# A nanobody against a Nocardia DUF3562 protein

The target is a DUF3562 domain-containing protein from Nocardia.

Target sequence: MRDDEDTQIQFALERLIRRHPEVPPSRVAGVVAQAREVFVDAKVRNFVPLLIERRAALELAAMSGVQSVPAHP

Starting nanobody, numbered sequentially rather than by an antibody scheme: EVQLVESGGGVVQPGRSLRLSCAASGFTLEAYNMHWVRQAPGKGLEWIGNINFQGITKYNPSLKSLVTISRDDSTNTLYLQMNSLRAEDTAIYYCAREKFLSGVLAYWGKGTLVTVSS

Predicted structure:
């Protein structure tokens, strides 16, 4: 269900934008797009949006040079 | 909720310029590929162009010299600048948001009517 997956990735994008107010939203979108490419060929798709979000969050933290304490649990 | 509200339409004389606005709410416009599309009376939809989340624009080749798409991230607003308007530019003009990187224009405004008439 590609449409359901794309919708969940879009929600992940919006969460990451809120959690990283110091990063321009267009930059966050770029990080998510790159993370999405990592899983383009995955056979099991159930967790792909979660894995994209986690990978993007790690990339965003690495860009700041210091791991931040999450603003939300 | 995602909302797109076009404005700036009206009656204009041929040869004049017009700038349309699309006020976005419920999302950060900067993160998405945004499009302008128009529909002349009795015709199908005609794609005008887009601006991607990286700020790069692409245009319908038939309109390229006449239009410019821009955005203002601080006001969350998309713009369409149209120059040298002709009667054939009479149409309803829509802004639309792509579902993130999908190529699908899933969210549309109600449109704003532009009438080019002497």
């Amino acid at each position: 269900m590609r449409d359901d997956e794309d919708t969940q990735i879009q929600f992940a994008l919006e969460r990451l934008i809120r959690r990283h107010p110091e990063v321009p939203p267009s930059r966050v979108a770029g990080v998510v797009a790159q993370a999405r490419e990592v899983f383009v060929d995955a056979k099991v798709r159930n967790f792909v949006p979660l894995l994209i979000e986690r990978r993007a969050a790690l990339e965003l933290a690495a860009m700041s040079g210091v791991q931040s304490v999450p603003a939300h649990p | 909720e995602v909302q797109l509200v076009e404005s700036g339409g009206g009656v204009v004389q041929p040869g004049r310029s017009l700038r349309l606005s699309c006020a976005a709410s419920g999302f950060t416009l900067e993160a998405y590929n945004m499009h302008w599309v128009r529909q002349a009376p009795g015709k199908g939809l005609e794609w005008i162009g887009n601006i991607n989340f990286q700020g790069i624009t692409k245009y319908n080749p038939s309109l390229k010299s006449l239009v410019t798409i821009s955005r203002d991230d601080s006001t969350n607003t998309l713009y369409l600048q149209m120059n040298s308007l002709r009667a054939e530019d009479t149409a309803i003009y829509y802004c639309a948001r792509e579902k993130f990187l999908s190529g699908v224009l899933a969210y549309w405004g109600k449109g704003t009517l532009v009438t080019v008439s002497s």

All structures and effects on binding here are computed, and none has been tested experimentally.

## The CDR3 and CDR2 contacts

Binder Ser102, in CDR3, only grazes target Asp6. What does the change S102T do?

Predicted affinity is higher, and this candidate becomes the parent, the design on which further changes are made and judged. Thr102 rests against target Asp6, probably because its extra methyl group closes a small gap.

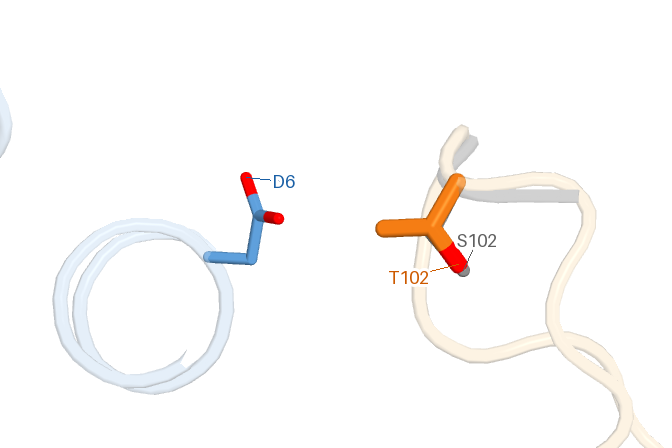
S102T beside target Asp6, with the old side chain in gray, the new one in orange and the target in blue. In every panel, a dashed line is a polar contact in that particular model; some don't hold up in repeat predictions, and the text doesn't count them.

Binder Phe100, in CDR3, lies against target Ile9, Gln10, Leu13, Ala29 and Val32, and its backbone hydrogen-bonds to Gln10. How does F100Q fare?

Predicted affinity is far lower, so Phe100 stays. The candidate has no reliable modeled placement. A flexible, polar amide is probably a poor substitute for a ring on this largely hydrophobic, helical surface.

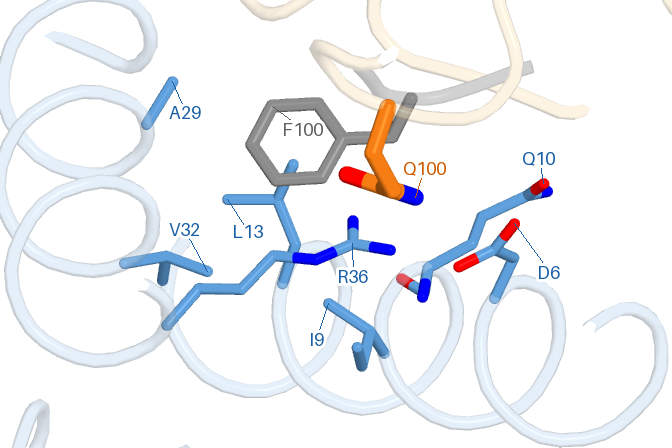
F100Q among target Ile9, Gln10, Leu13, Ala29 and Val32.

In CDR2, binder Phe53 covers target Ala29 and Gly30. What follows from F53A?

The parent is kept, as predicted affinity drops sharply. How this candidate would dock is uncertain. Alanine and glycine leave a flat patch on the target helix, which a broad ring can plausibly cover and a methyl group cannot.

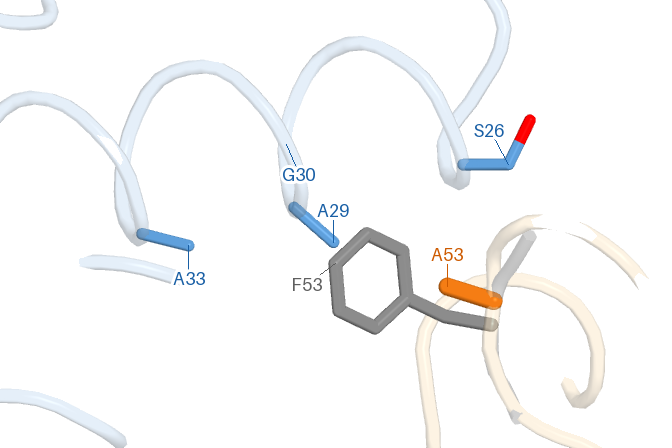
F53A with target Ser26, Ala29, Gly30 and Ala33.

Binder Glu30, in CDR1, touches target Pro25 and Ser26 and hydrogen-bonds to the serine's side chain and backbone. What if E30A is combined with F53V and F100I, which replace the two rings bordering target Ala29?

This candidate has much lower predicted affinity and is set aside. No dependable binding arrangement emerges. Branched aliphatic groups may not substitute for the rings, but the loss cannot be assigned to any one change.

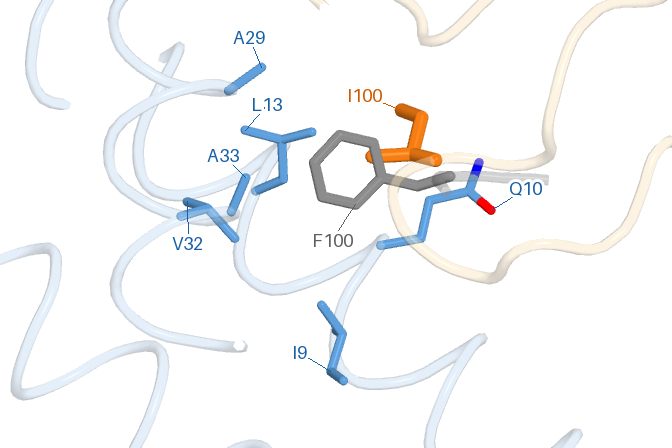
F100I with target Ile9, Gln10, Leu13, Ala29, Val32 and Ala33.

## The CDR1 contacts

Binder Tyr32 lies along target Gln10, Leu13 and Glu14, with a hydrogen bond to Glu14. What is the effect of Y32K?

Predicted affinity falls far below the parent's, and Tyr32 is retained. The modeled complex is too uncertain to show new contacts. Lysine could in principle pair with target Glu14, but probably cannot replace the ring's broad contact with the helix.

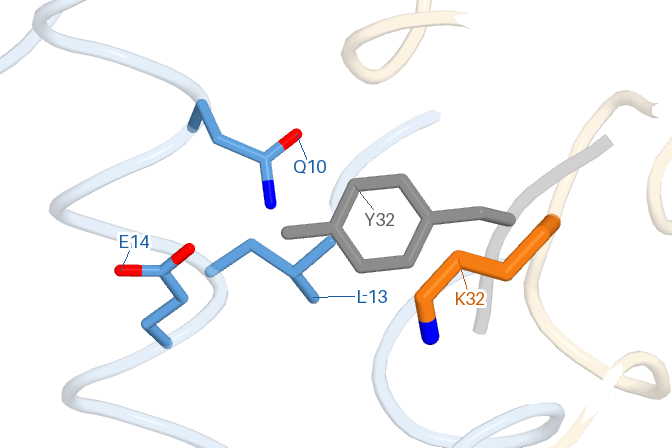
Y32K facing target Gln10, Leu13 and Glu14.

Binder Leu101, in CDR3, meets target Ala33, and its backbone hydrogen-bonds to target Arg36. How does L101I fare together with E30G and Y32F, which alter the partners of target Ser26 and Glu14?

Predicted affinity is much lower, and none of the three is kept. Gly30 only brushes target Ser26, Phe32 keeps target Gln10 and Leu13 but loses Glu14, and Ile101 keeps target Ala33 without the Arg36 bond. Binder Lys99 also stops resting against target Thr7. The lost hydrogen bonds are a plausible cause, though their individual costs are unknown.

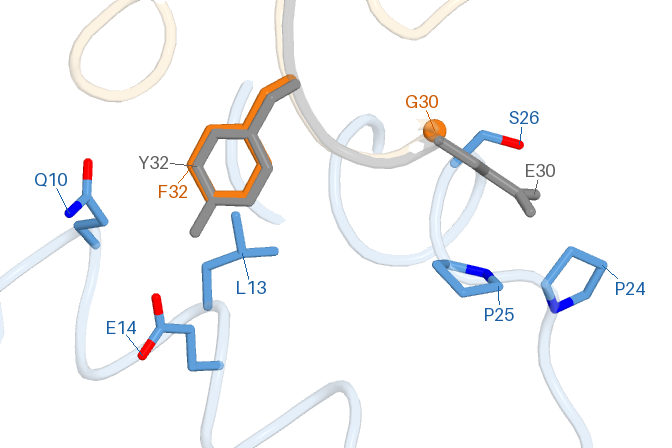
Y32F and E30G with target Gln10, Leu13, Glu14, Pro25 and Ser26.

## CDR3 near target Asp6 and Gln10

Binder Ala106 has no lasting contact with the target. What does A106D do?

It gives higher predicted affinity and is carried into the new parent. Asp106 makes only faint contact with target Gln10, while binder Tyr107 loses its hydrogen bond to that residue. A carboxylate could suit the glutamine's amide, but these contacts do not clearly explain the gain.

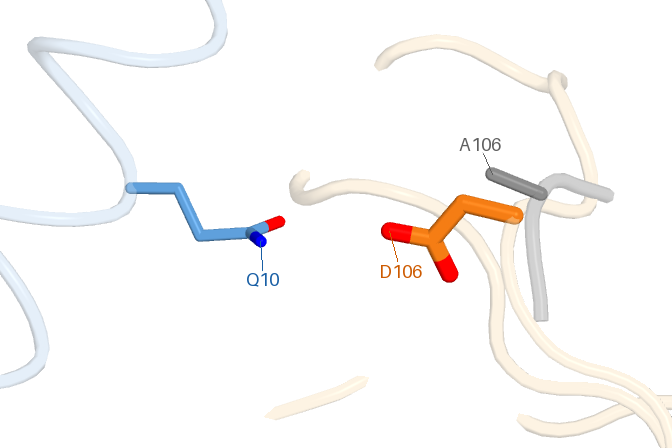
A106D near target Gln10.

What happens when F100R puts arginine in place of the binder ring that meets target Ile9, Gln10, Leu13, Ala29 and Val32?

Predicted affinity is far lower, leaving the parent in place. The candidate finds no convincing position on the target. Arginine is large, but burying its charge among nonpolar side chains is likely to be costly.

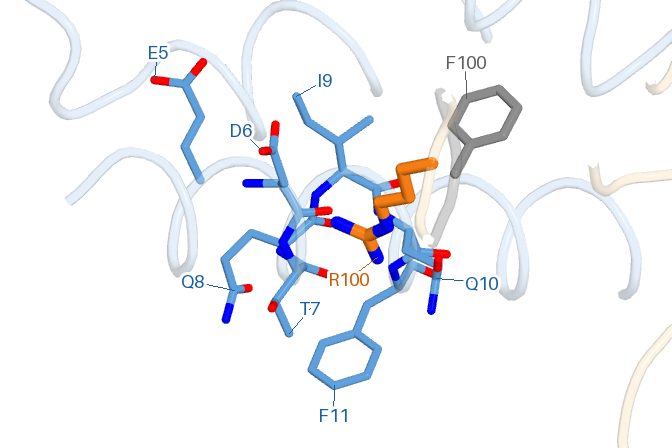
F100R laid onto the parent's pose, with target residues Glu5 through Phe11.

Binder Lys99 lies against target Asp6 and Thr7 and hydrogen-bonds to Thr7 and the backbone of target Asp3. How does K99Q compare?

The result is much lower predicted affinity, so the change is dropped. New contacts cannot be assigned with confidence. Glutamine is shorter and uncharged, and may give up lysine's polar interactions without offering much nonpolar surface in return.

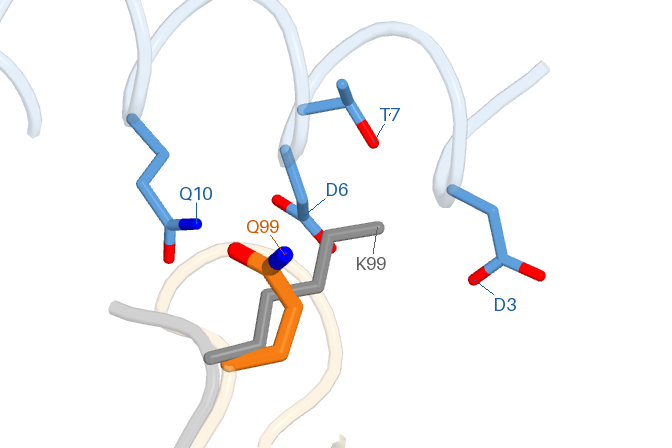
K99Q laid onto the parent's pose, with target Asp3, Asp6, Thr7 and Gln10.

Binder Thr28, in CDR1, touches target Pro25, binder Lys99 reaches target Asp3, Asp6 and Thr7, and binder Thr102 meets target Asp6. What do T28F, K99L and T102S do together?

Predicted affinity rises, and all three pass into the new parent. Phe28 spans target Ile17 and Pro25, Leu99 fits against target Asp6 and Gln10 without lysine's hydrogen bonds, and the restored Ser102 holds the contact with Asp6. Added hydrophobic contact may outweigh the lost bonds, but no single change can be credited.

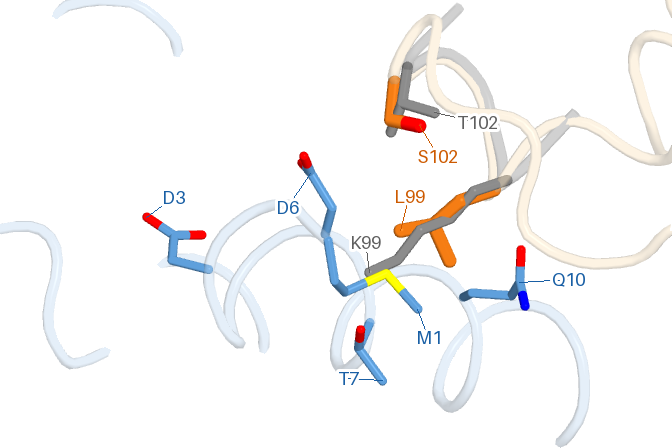
K99L and T102S with target Asp3, Asp6, Thr7 and Gln10.

With binder Leu99 now against target Asp6 and Gln10, what comes of L99F?

Predicted affinity is far lower, and leucine stays. Phe99 keeps those neighbors and adds target Arg2 and Thr7, but binder Ser102 loses its contact with target Asp6. The ring may be too bulky for the loop to settle as before, despite touching more of the target.

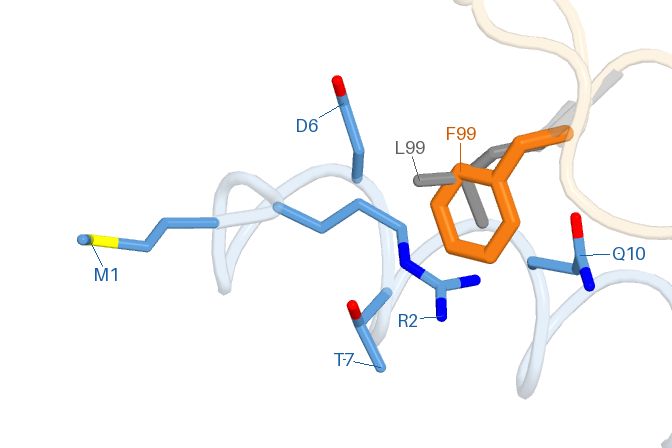
L99F with target Arg2, Asp6, Thr7 and Gln10.

## Positions across the three loops

Binder Gly103, in CDR3, makes no consistent target contact. How does G103T fare?

This candidate has lower predicted affinity and is not kept. Thr103 also stays clear of the target, although binder Leu101 gains contact with target Arg36. The contacts do not explain the loss; the loop may need glycine's backbone freedom.

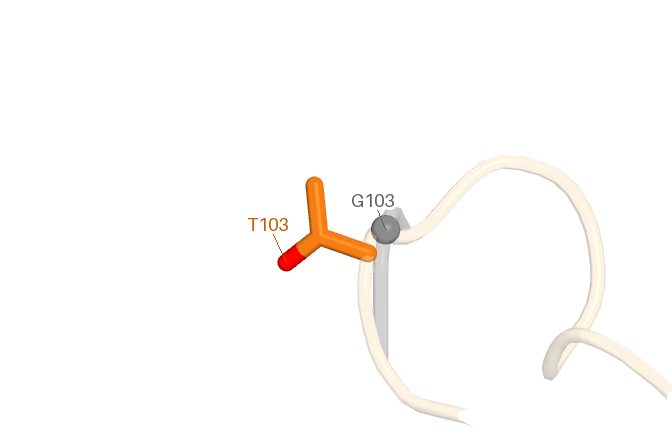
G103T, with no target residue near enough to be drawn.

In CDR1, binder Ala31 sits against target Pro25. What does A31V do?

Predicted affinity falls steeply, so Ala31 remains. Val31 reaches target Leu13 and Ile17 as well as Pro25, while binder Tyr32 loses contact with Leu13. The branched side chain probably crowds its neighbor out of a more useful position.

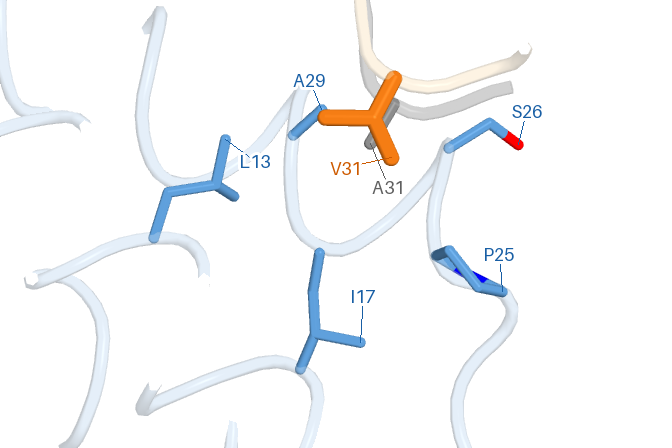
A31V with target Leu13, Ile17 and Pro25.

In the parent, binder Phe100 contacts target Ile9, Gln10, Leu13, Ala29 and Val32. How does F100H, which exchanges one aromatic ring for another, compare?

Phenylalanine is retained, because predicted affinity is much lower with histidine. The candidate cannot be placed reliably on the target. Aromatic character alone seems insufficient here: histidine's smaller, more polar ring is probably a poor match for this hydrophobic patch.

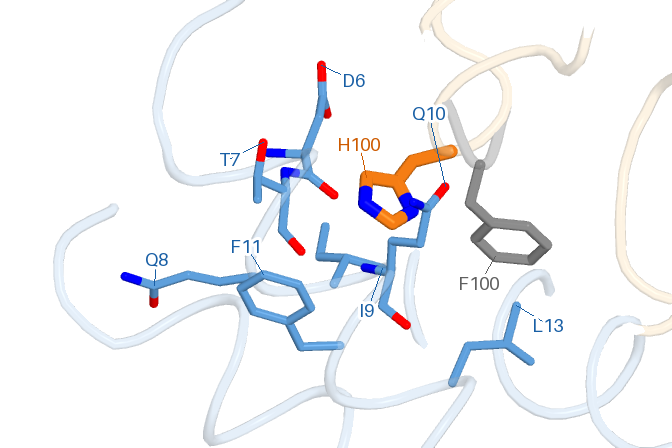
F100H laid onto the parent's pose, with target residues Asp6 through Phe11 and Leu13.

Binder Glu98, in CDR3, has only a glancing contact with target Gln10. What follows from E98Q?

Predicted affinity is lower, and the parent stands. Gln98 has similarly little contact with target Gln10, and binder Leu101 gains contact with target Arg36. Neither accounts for the decline, though glutamate's charge may help to organize the loop.

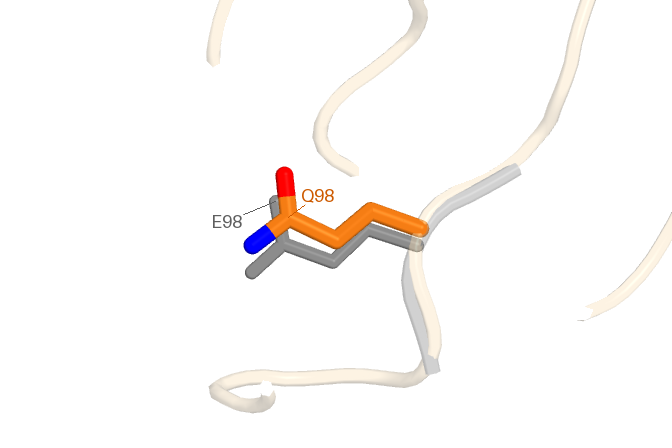
E98Q, with no target residue within drawing distance.

F53Y adds a hydroxyl to the binder ring lying over target Ala29 and Gly30. What is its effect?

Predicted affinity is essentially unchanged, and the parent keeps Phe53. Tyr53 covers the same residues, suggesting that the ring supplies the useful contact and the hydroxyl matters little.

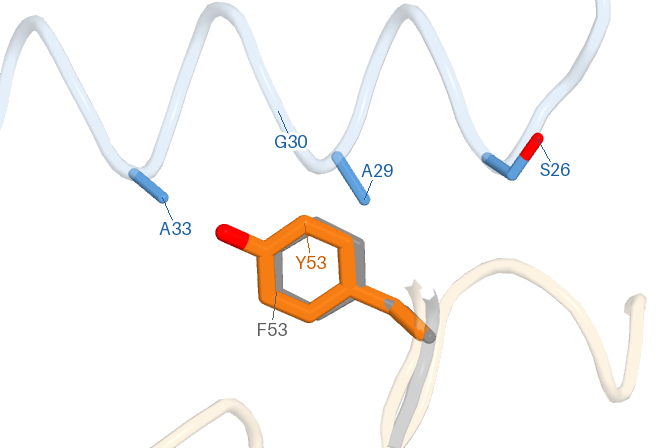
F53Y with target Ser26, Ala29, Gly30 and Ala33.

## The whole interface

The best design overall carries T28F, K99L and A106D, with position 102 back at its original serine. Its predicted affinity is far higher than the starting nanobody's. Its interface is modeled with confidence and includes a hydrogen bond from binder Asp106 to target Gln10.

Final sequence: EVQLVESGGGVVQPGRSLRLSCAASGFFLEAYNMHWVRQAPGKGLEWIGNINFQGITKYNPSLKSLVTISRDDSTNTLYLQMNSLRAEDTAIYYCARELFLSGVLDYWGKGTLVTVSS

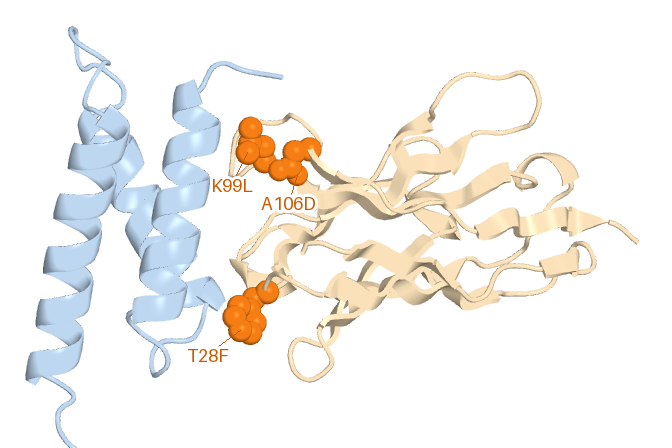
The final complex, with the target in pale blue, the binder in pale orange and side chains that differ from the start as orange spheres.

The predictions favor a binder built around aromatic side chains: Phe100 on the hydrophobic surface around target Leu13 and Val32, Tyr32 with its bond to target Glu14, and phenylalanine or tyrosine at 53 over target Ala29 and Gly30. Around these they favor aspartate at binder position 106. Binder Phe28, Leu99 and the hydrogen-bonding Glu30 also belong to the favored design, though their support comes mainly from combined changes. Serine and threonine at 102 can both reach target Asp6.

The predictions argue against polar or charged replacements at binder position 100, lysine at 32, alanine at 53, and glutamine or phenylalanine at 99. They also favor keeping binder Ala31 and Gly103 small and Glu98 charged. Extra bulk appears to be a poor trade where, as with A31V and L99F, it costs a neighboring residue its contact with the target.